User: The target is the putative Se/S carrier protein-like domain-containing protein from Clostridiaceae: MDFYLLVFKNTTDALVGEEDLKKHEIPHAVYPTPPQIIGSCGISMRFTETELPKVEERLEDGLMYKALYKLSKISIMKIKENEAS

The starting antibody Fv, numbered sequentially along each chain, is: VH: QVQLVQSGAEVKKPGSSVKVSCKASGGTSNNYLISWVRQAPGQGLEYLGWINMYSLATKYNEKFKGRVTITADKSTSTAYMELSSLRSEDTAVYYCARNFAFGDSLLLFGYWGQGTMVTVSS VL: DVVMTQSPLSLPVTLGQPASISCRSSQSLLDSDGQNQLYWFQQRPGQSPRRLIYKGSYRRSGVPDRFSGSGSGTDFTLKISRVEAEDVGVYYCMQGIQEPYTFGQGTKLEIK

Backbone model:
């Protein structure tokens, strides 16, 4: 089953991100960051395709993140990297 | 908080050009588009085109291609829209708006500038 | 170009009553991911447009829950469950399925 993983640079950003998703009532789960994804917090937020538009809106509004991945049984695909200047 | 601040009102003669600026601030991503939309007095909204603020790629509504030029200065996060060969029917409020790029998709027009009135009269 | 048709174009409403605005597109707005590329904007008098609803039915954060969007494919509806004085303005639908992005004609909501 495919799902999406919102990955953070550090623990502070991950905690802020979880709180933001809770505040906006976006279903999610805390998920261990796969070791292939280097330079990130070990905590990520997992959600399904149903929640993707709402998560996109949170990112549009400036929620700090490192990257978004789509995970399937056979692949980890980076969908978006935060290119904050 | 994302903000788009536009340059002030302009009064122009027919046949001249106008250049409107749009400065973006407060965002956490540099992968976004600045789009331009106009609204003639008492009329609806009309899309003009966009510029990608990272790559500087542009795309124009074919109706306006040849008269509209959209550019940007990445160092100041400012987009510009220039409309040439002005006529009275170009009198409108010109808005910039931000499109957010997310993977292969976009969220359209999430933030709007305050508008710039351009009046074309002799 | 995709043609967007709104009805009604003028919508007088009594305070506290519901309002409903229809938007019809000349072609399907469903993308390959099954999401409707349909947006609703509010323009209050003298102000810039403000996005209310994105992708057919998703209410933007900070938009009151009395606003809801529904529909799919070619037929879409914006509903206001109880109209308030601050809801006065012009409402536009817009398609985002193909460029150039196009707007409906607008629906002017007034308190009668």
């Amino acid at each position: 089953m495919d799902f999406y993983l919102l990955v953070f640079k550090n623990t502070t950003d991950a905690l802020v991100g979880e709180e933001d998703l809770k505040k906006h009532e976006i279903p999610h789960a805390v998920y261990p960051t796969p070791p292939q994804i280097i330079g990130s917090c070990g905590i990520s937020m997992r959600f399904t395709e149903t929640e993707l538009p709402k998560v996109e809106e949170r990112l549009e509004d400036g929620l700090m993140y490192k990257a978004l991945y789509k995970l399937s049984k056979i692949s980890i695909m980076k969908i978006k990297e935060n290119e904050a200047s | 908080q994302v903000q788009l601040v536009q340059s002030g009102a302009e009064v122009k003669k027919p046949g001249s050009s106008v250049k409107v600026s749009c400065k973006a601030s407060g965002g956490t991503s540099n992968n976004y588009l600045i789009s331009w939309v106009r609204q003639a007095p008492g009329q609806g909204l009309e899309y003009l085109g966009w510029i990608n603020m990272y790559s500087l790629a542009t795309k124009y509504n074919e109706k306006f291609k040849g008269r509209v030029t959209i550019t940007a200065d990445k160092s100041t996060s400012t987009a510009y829209m220039e409309l040439s060969s002005l006529r009275s029917e170009d009198t409108a409020v010109y808005y910039c708006a931000r499109n957010f790029a997310f993977g292969d998709s976009l969220l359209l027009f999430g933030y709007w500038g305050q508008g710039t009135m351009v009046t074309v009269s002799s | 170009d995709v043609v967007m048709t709104q009805s009604p174009l003028s919508l007088p409403v009594t305070l506290g009553q519901p309002a409903s605005i229809s938007c019809r597109s000349s072609q399907s707005l469903l993308d390959s991911d099954g999401q409707n590329q349909l947006y609703w904007f509010q323009q209050r008098p003298g102000q810039s447009p403000r996005r209310l609803i994105y992708k057919g039915s998703y209410r933007r954060s900070g938009v009151p829950d009395r606003f809801s969007g529904s529909g799919s494919g070619t037929d879409f509806t914006l509903k206001i469950s109880r109209v308030e004085a601050e809801d006065v303005g012009v409402y536009y639908c817009m398609q985002g399925i193909q460029e150039p992005y196009t707007f409906g004609q607008g629906t002017k909501l007034e308190i009668k």

Reply: All structures and binding changes here come from computed predictions for each mutant, not from measurements.

User: Do heavy T28M, F100N and G103F together strengthen or weaken the complex?

Reply: They are predicted to weaken it greatly, so the starting design remains the incumbent. There, heavy Thr28 hydrogen-bonds to the backbone of target Gly62 and rests against target Met64. In CDR-H3, heavy Phe100 lies against target Leu59 and Glu60, while heavy Gly103 grazes target Ile79 and Lys80. The mutant has no reliable pose, and no single edit can be blamed.

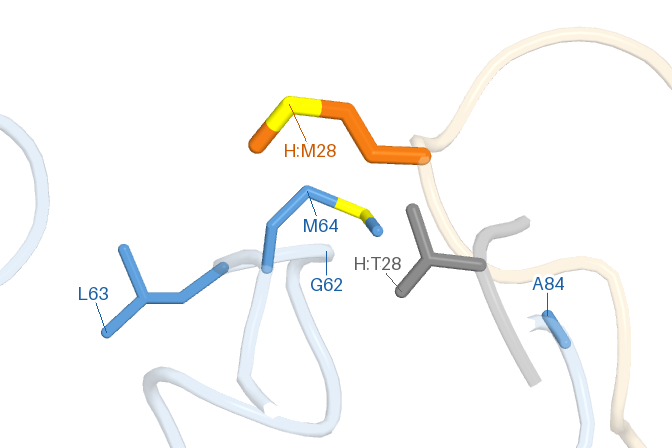
Heavy T28M is shown near target Gly62 and Met64, with the old side chain gray, the new one orange and target residues blue. Dashes in these pictures mark polar contacts in a single prediction; some don't hold up in repeat predictions, and the text doesn't count them.

User: True or false: heavy F100P with light R60K would boost affinity.

Reply: False; predicted affinity drops sharply, and the binding geometry becomes uncertain. Proline removes the heavy-chain ring beside target Leu59 and may constrain CDR-H3. Lysine keeps the charge of light Arg60, but whether it keeps the salt bridge to target Asp61 is unknown.

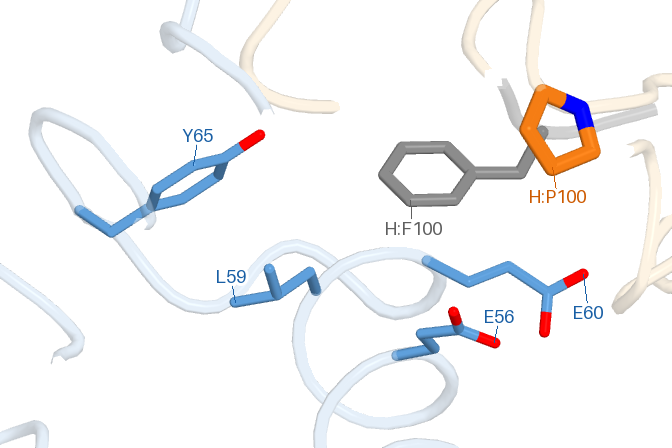
Heavy F100P is overlaid on the incumbent's pose beside target Leu59 and Glu60.

User: Does the heavy N30Y, A101W and L107K mutant improve binding?

Reply: No, it is a large predicted regression. In the incumbent, heavy Asn30 touches target Glu83, the backbone of heavy Ala101 hydrogen-bonds to target Lys80, and heavy Leu107 sits against target Glu56 and Glu60. Lysine might seem suited to those acids, but this combination also adds bulky rings and cannot be placed with confidence.

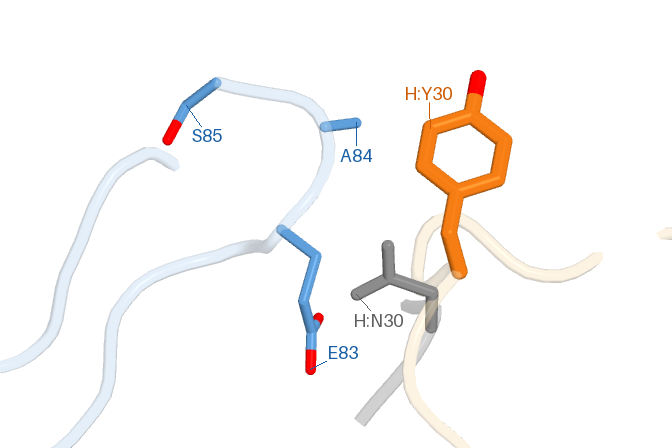
Heavy N30Y appears with target Glu83, Ala84 and Ser85.

User: Would light D33E, R59K and R60D make a stronger or a weaker candidate?

Reply: Much weaker, the prediction suggests, with no dependable pose. Light Asp33 and Arg59 only brush target Glu49 and Glu57, respectively, and their edits preserve charge. Light R60D puts an acid where arginine pairs with target Asp61, so repulsion is plausible, though that edit is not isolated.

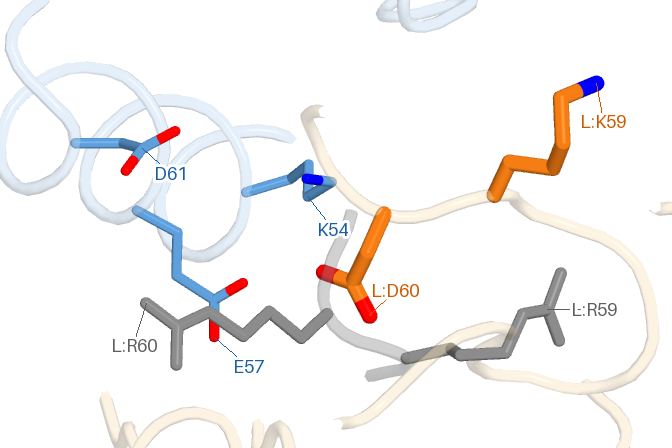
Light R60D and R59K are shown near target Lys54, Glu57 and Asp61.

User: Do light Y54N and K55H strengthen or weaken the complex?

Reply: They weaken the modelled complex severely. Light Tyr54, a framework residue, lies against target Pro53 and Glu57 and hydrogen-bonds to both, while light Lys55 forms a salt bridge with target Glu56. The new contacts are unresolved, but a shorter asparagine and a mostly neutral histidine may hold this helix poorly.

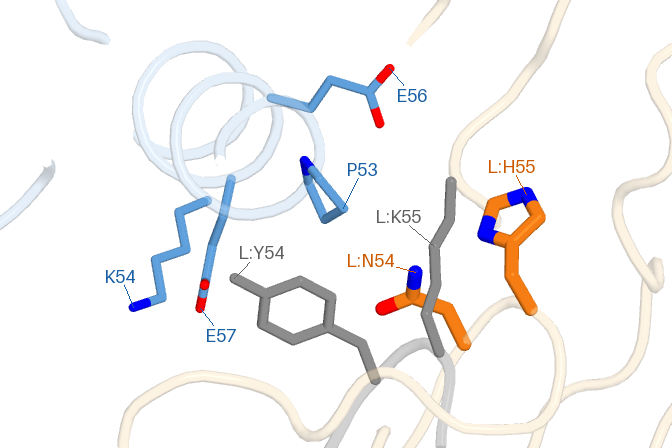
Light Y54N and K55H appear beside target Pro53, Glu56 and Glu57.

User: True or false: heavy Y54T and F100R with light Y54A would raise affinity.

Reply: False; computed affinity falls steeply. The edits remove aromatic rings from heavy Tyr54, which skims target Glu83, heavy Phe100 beside target Leu59, and light Tyr54 over target Pro53. Lost packing could be responsible, but there is no trustworthy pose to confirm it.

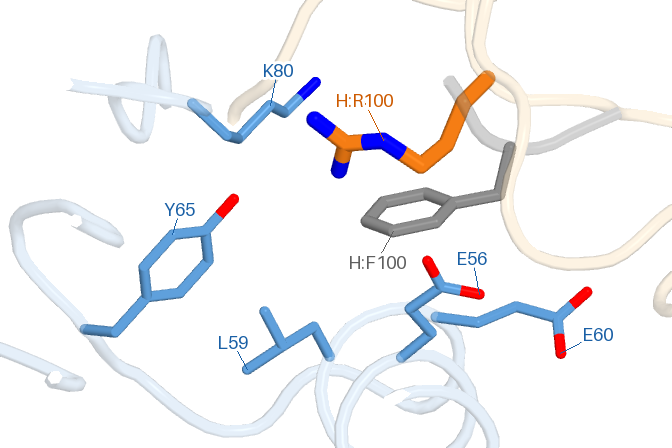
Heavy F100R is overlaid on the incumbent's pose near target Glu56, Leu59 and Glu60.

User: Does light Y58T represent an improvement in binding?

Reply: No, a predicted regression. Light Tyr58 in CDR-L2 covers target Pro53 and Lys54. Threonine probably cannot span the same surface, although the mutant's placement is uncertain.

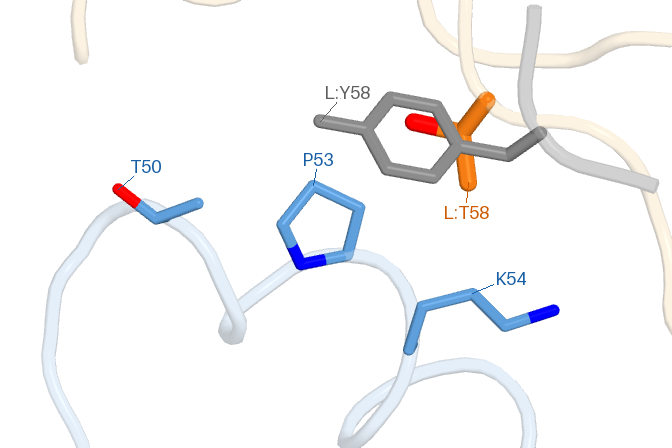
Light Y58T is shown with target Thr50, Pro53 and Lys54.

User: Would heavy L107I and G110F with light S61T be a stronger or a weaker candidate?

Reply: Far weaker, by prediction. Heavy Leu107 contacts target Glu56 and Glu60, heavy Gly110 just reaches target Glu60, and light Ser61 hydrogen-bonds to target His24 and Glu57. New branching or bulk could disturb that fit, but no clear pose emerges.

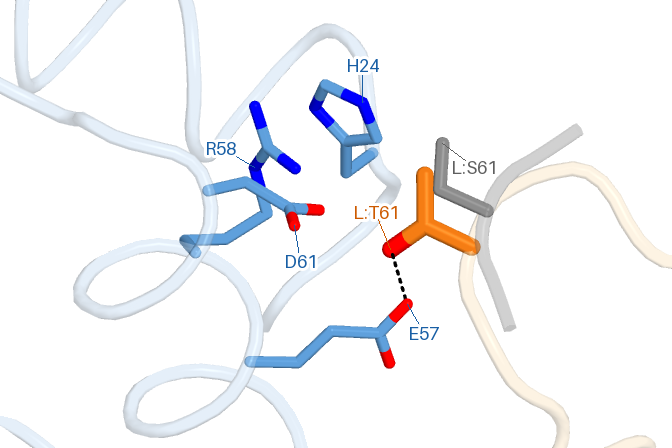
Light S61T appears near target His24, Glu57 and Asp61.

User: Does heavy L107S alone strengthen or weaken the complex?

Reply: It weakens the predicted complex greatly, leaving no reliable arrangement. Heavy Leu107 lies along target Glu56 and Glu60. Even glutamates offer nonpolar carbons for packing, and a small polar serine probably leaves these uncovered.

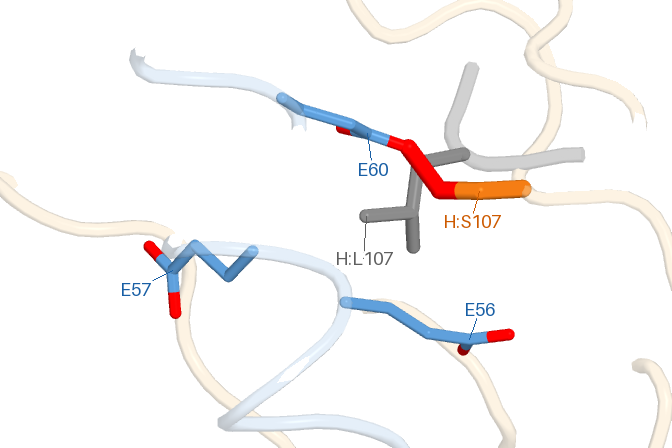
Heavy L107S is shown beside target Glu56, Glu57 and Glu60.

User: True or false: heavy G110Y would boost affinity.

Reply: False; expected affinity goes far down. Heavy Gly110 makes only glancing contact with target Glu60, and the tyrosine's contacts cannot be assigned. There may be no room for a ring, or CDR-H3 may need glycine's flexibility; either also fits the earlier mutant containing heavy G110F.

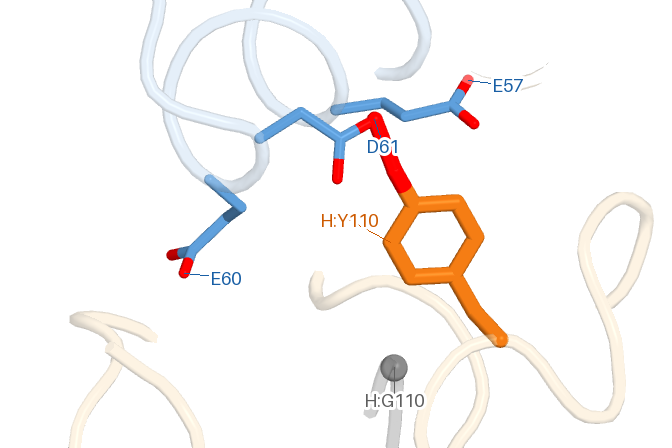
Heavy G110Y appears with target Glu57, Glu60 and Asp61.

User: Does heavy F100S with heavy G103K improve binding?

Reply: No, predicted binding regresses. Heavy Ser100 only grazes target Glu60 and Lys80, giving up phenylalanine's packing, and heavy Lys103 finds no steady partner. Hydrogen bonds from heavy Arg98 to target Glu60 and from light Ser61 to target His24 also disappear, despite some new packing elsewhere. Either edit could be responsible.

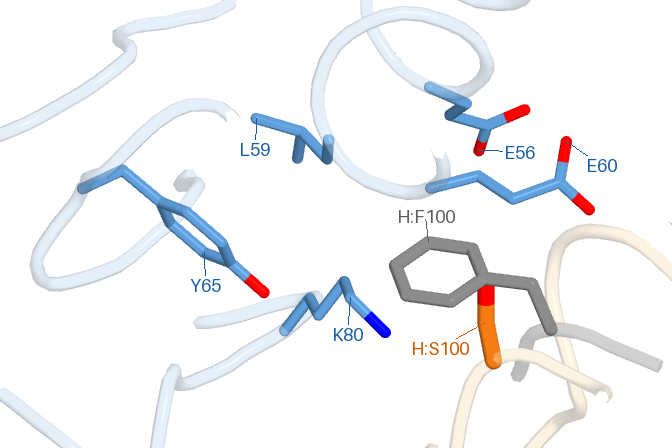
Heavy F100S is shown near target Leu59, Glu60 and Lys80.

User: Would heavy F100V be a stronger or a weaker candidate?

Reply: Neither; it seems about equivalent in the prediction, so the starting design is still the incumbent. Heavy Val100 keeps contact with target Glu60 but loses target Leu59. Meanwhile, heavy Gly103 gains a backbone hydrogen bond with target Ile79, and heavy Tyr54 settles against target Glu83. The phenylalanine ring appears dispensable.

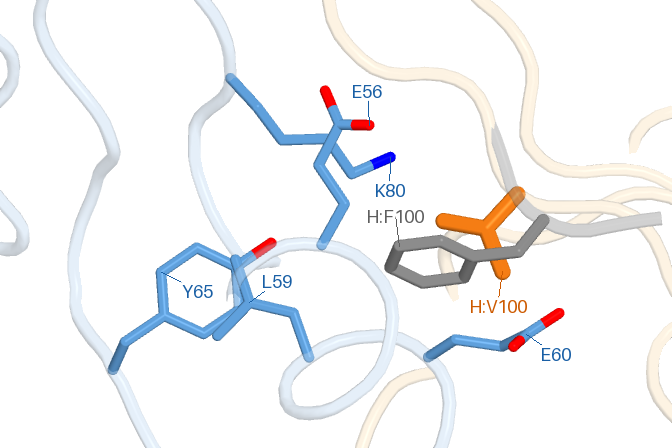
Heavy F100V appears beside target Leu59, Glu60 and Tyr65.

User: Do heavy F100A and A101I strengthen or weaken the complex?

Reply: They are predicted to strengthen it, and this mutant becomes the incumbent. Heavy Ala100 still touches target Glu60, and heavy Ile101 keeps the backbone hydrogen bond to target Lys80. The backbones of heavy Asn31 and Gly103 gain hydrogen bonds to target Lys80 and Ile79, respectively.

However, heavy Thr28 and Arg98 lose their hydrogen bonds to the target, and light Lys55 loses its salt bridge. The loops may sit better against the target strand, but neither edit earns the credit alone.

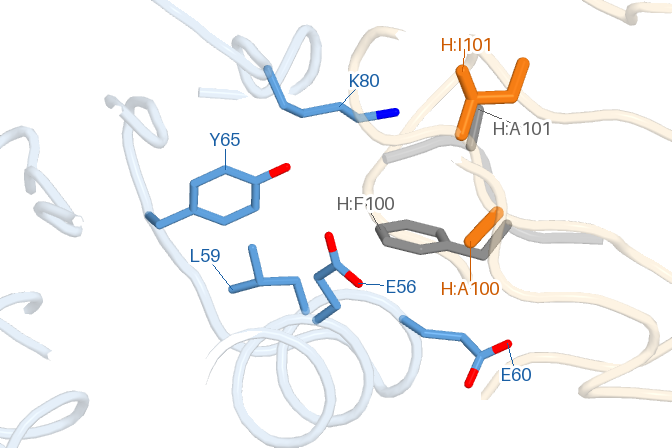
Heavy F100A and A101I are shown with target Leu59, Glu60 and Lys80.

User: True or false: adding light Y54T and R60K would boost affinity.

Reply: False; predicted affinity goes down, and neither edit is kept. Light Arg60 only brushes target Glu57 in this incumbent, whereas light Lys60 forms a salt bridge with it. But light Thr54 loses tyrosine's packing against target Pro53 and Glu57. That loss may outweigh the new bridge, consistent with the other mutants lacking this ring.

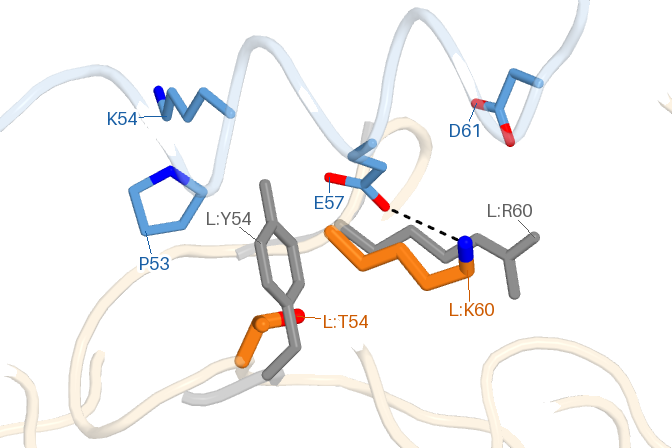
Light R60K and Y54T appear near target Pro53, Glu57 and Asp61.

User: Does light Q35R represent an improvement in binding?

Reply: Yes, a predicted improvement, and it joins the incumbent. Light Gln35 in CDR-L1 scarcely reaches target Pro53. Arginine lies against that proline and hydrogen-bonds to the backbone of target Glu49, so its longer reach probably helps.

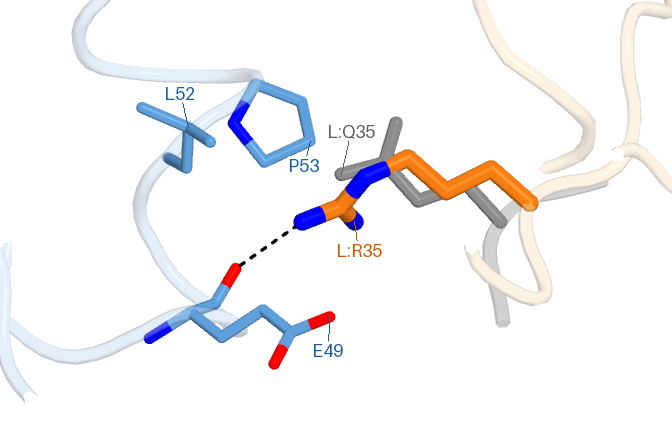
Light Q35R is shown beside target Glu49, Leu52 and Pro53.

User: Would light R35W make a stronger or a weaker candidate?

Reply: Neither; modelled binding is about level, so arginine stays. Light Trp35 gives up the hydrogen bond but rests against target Glu49 and Pro53. Its broad ring may compensate, suggesting that positive charge is not essential here.

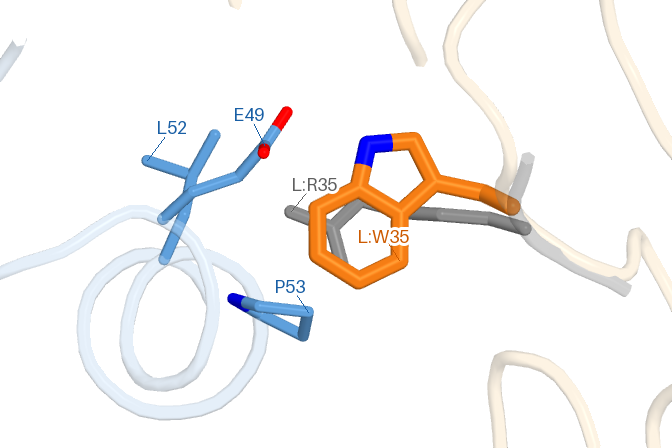
Light R35W appears with target Glu49, Leu52 and Pro53.

User: Do heavy S29T and N31D with light D33N strengthen or weaken the complex?

Reply: They strengthen the predicted complex, and all are carried forward. Where heavy Ser29 only skims target Asn82 and Ala84, heavy Thr29 hydrogen-bonds to target Asn82, Glu83 and Ser85. Heavy Asp31 retains asparagine's contact with target Glu83 and adds a salt bridge to target Lys80. The neighboring CDR-H1 backbone also gains hydrogen bonds to the target's tail, while light Asn33 stays marginal beside target Glu49. The contacts point toward the heavy edits, although none is tested alone.

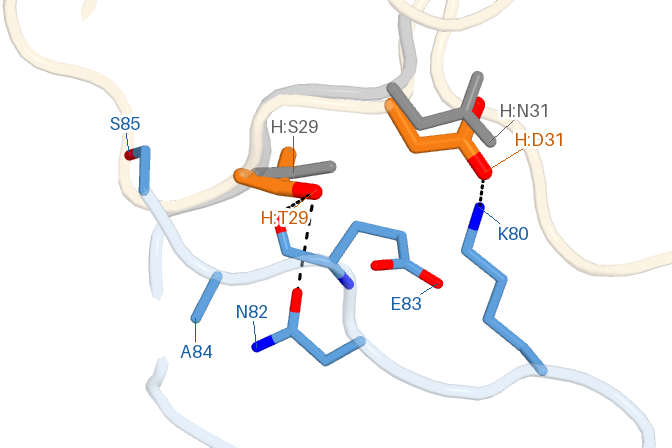
Heavy S29T and N31D are shown near target Lys80, Asn82, Glu83 and Ser85.

User: Which design ranks best overall?

Reply: The incumbent carrying heavy S29T, N31D, F100A and A101I with light D33N and Q35R. It has a confidently modelled interface and is predicted to bind far better than the start.

Its sequence is: VH: QVQLVQSGAEVKKPGSSVKVSCKASGGTTNDYLISWVRQAPGQGLEYLGWINMYSLATKYNEKFKGRVTITADKSTSTAYMELSSLRSEDTAVYYCARNAIFGDSLLLFGYWGQGTMVTVSS VL: DVVMTQSPLSLPVTLGQPASISCRSSQSLLDSNGRNQLYWFQQRPGQSPRRLIYKGSYRRSGVPDRFSGSGSGTDFTLKISRVEAEDVGVYYCMQGIQEPYTFGQGTKLEIK

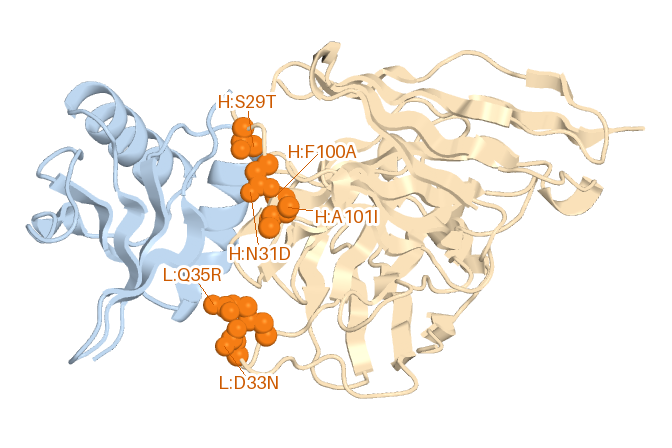
The whole final complex shows the target in pale blue, the binder in pale orange and side chains that differ from the start as orange spheres.

User: What does this target want from a binder?

Reply: The predictions favor nonpolar and aromatic packing along its acidic helix, edged with polar partners. Heavy Phe102 and Leu107 cover the face bearing target Glu56, Leu59 and Glu60, while light Tyr54 and Tyr58 lie around target Pro53. Light Arg51 and heavy Arg98 engage target Glu60, and heavy Tyr111 hydrogen-bonds to target Asp61. Light position 35 benefits from a large side chain, arginine or tryptophan, reaching target Glu49 and Pro53.

At the target's strand and tail, the predictions favor backbone hydrogen bonding, with heavy Thr29 beside target Asn82 and heavy Asp31 opposite target Lys80. Heavy position 100 can be small and nonpolar: valine is tolerated, and alanine is favored together with heavy Ile101.

They argue against small polar replacements for heavy Leu107 or light Tyr58, and against a ring at heavy Gly110. Removing light Tyr54 or enlarging heavy Gly103 also looks risky, though that evidence comes only from combined edits.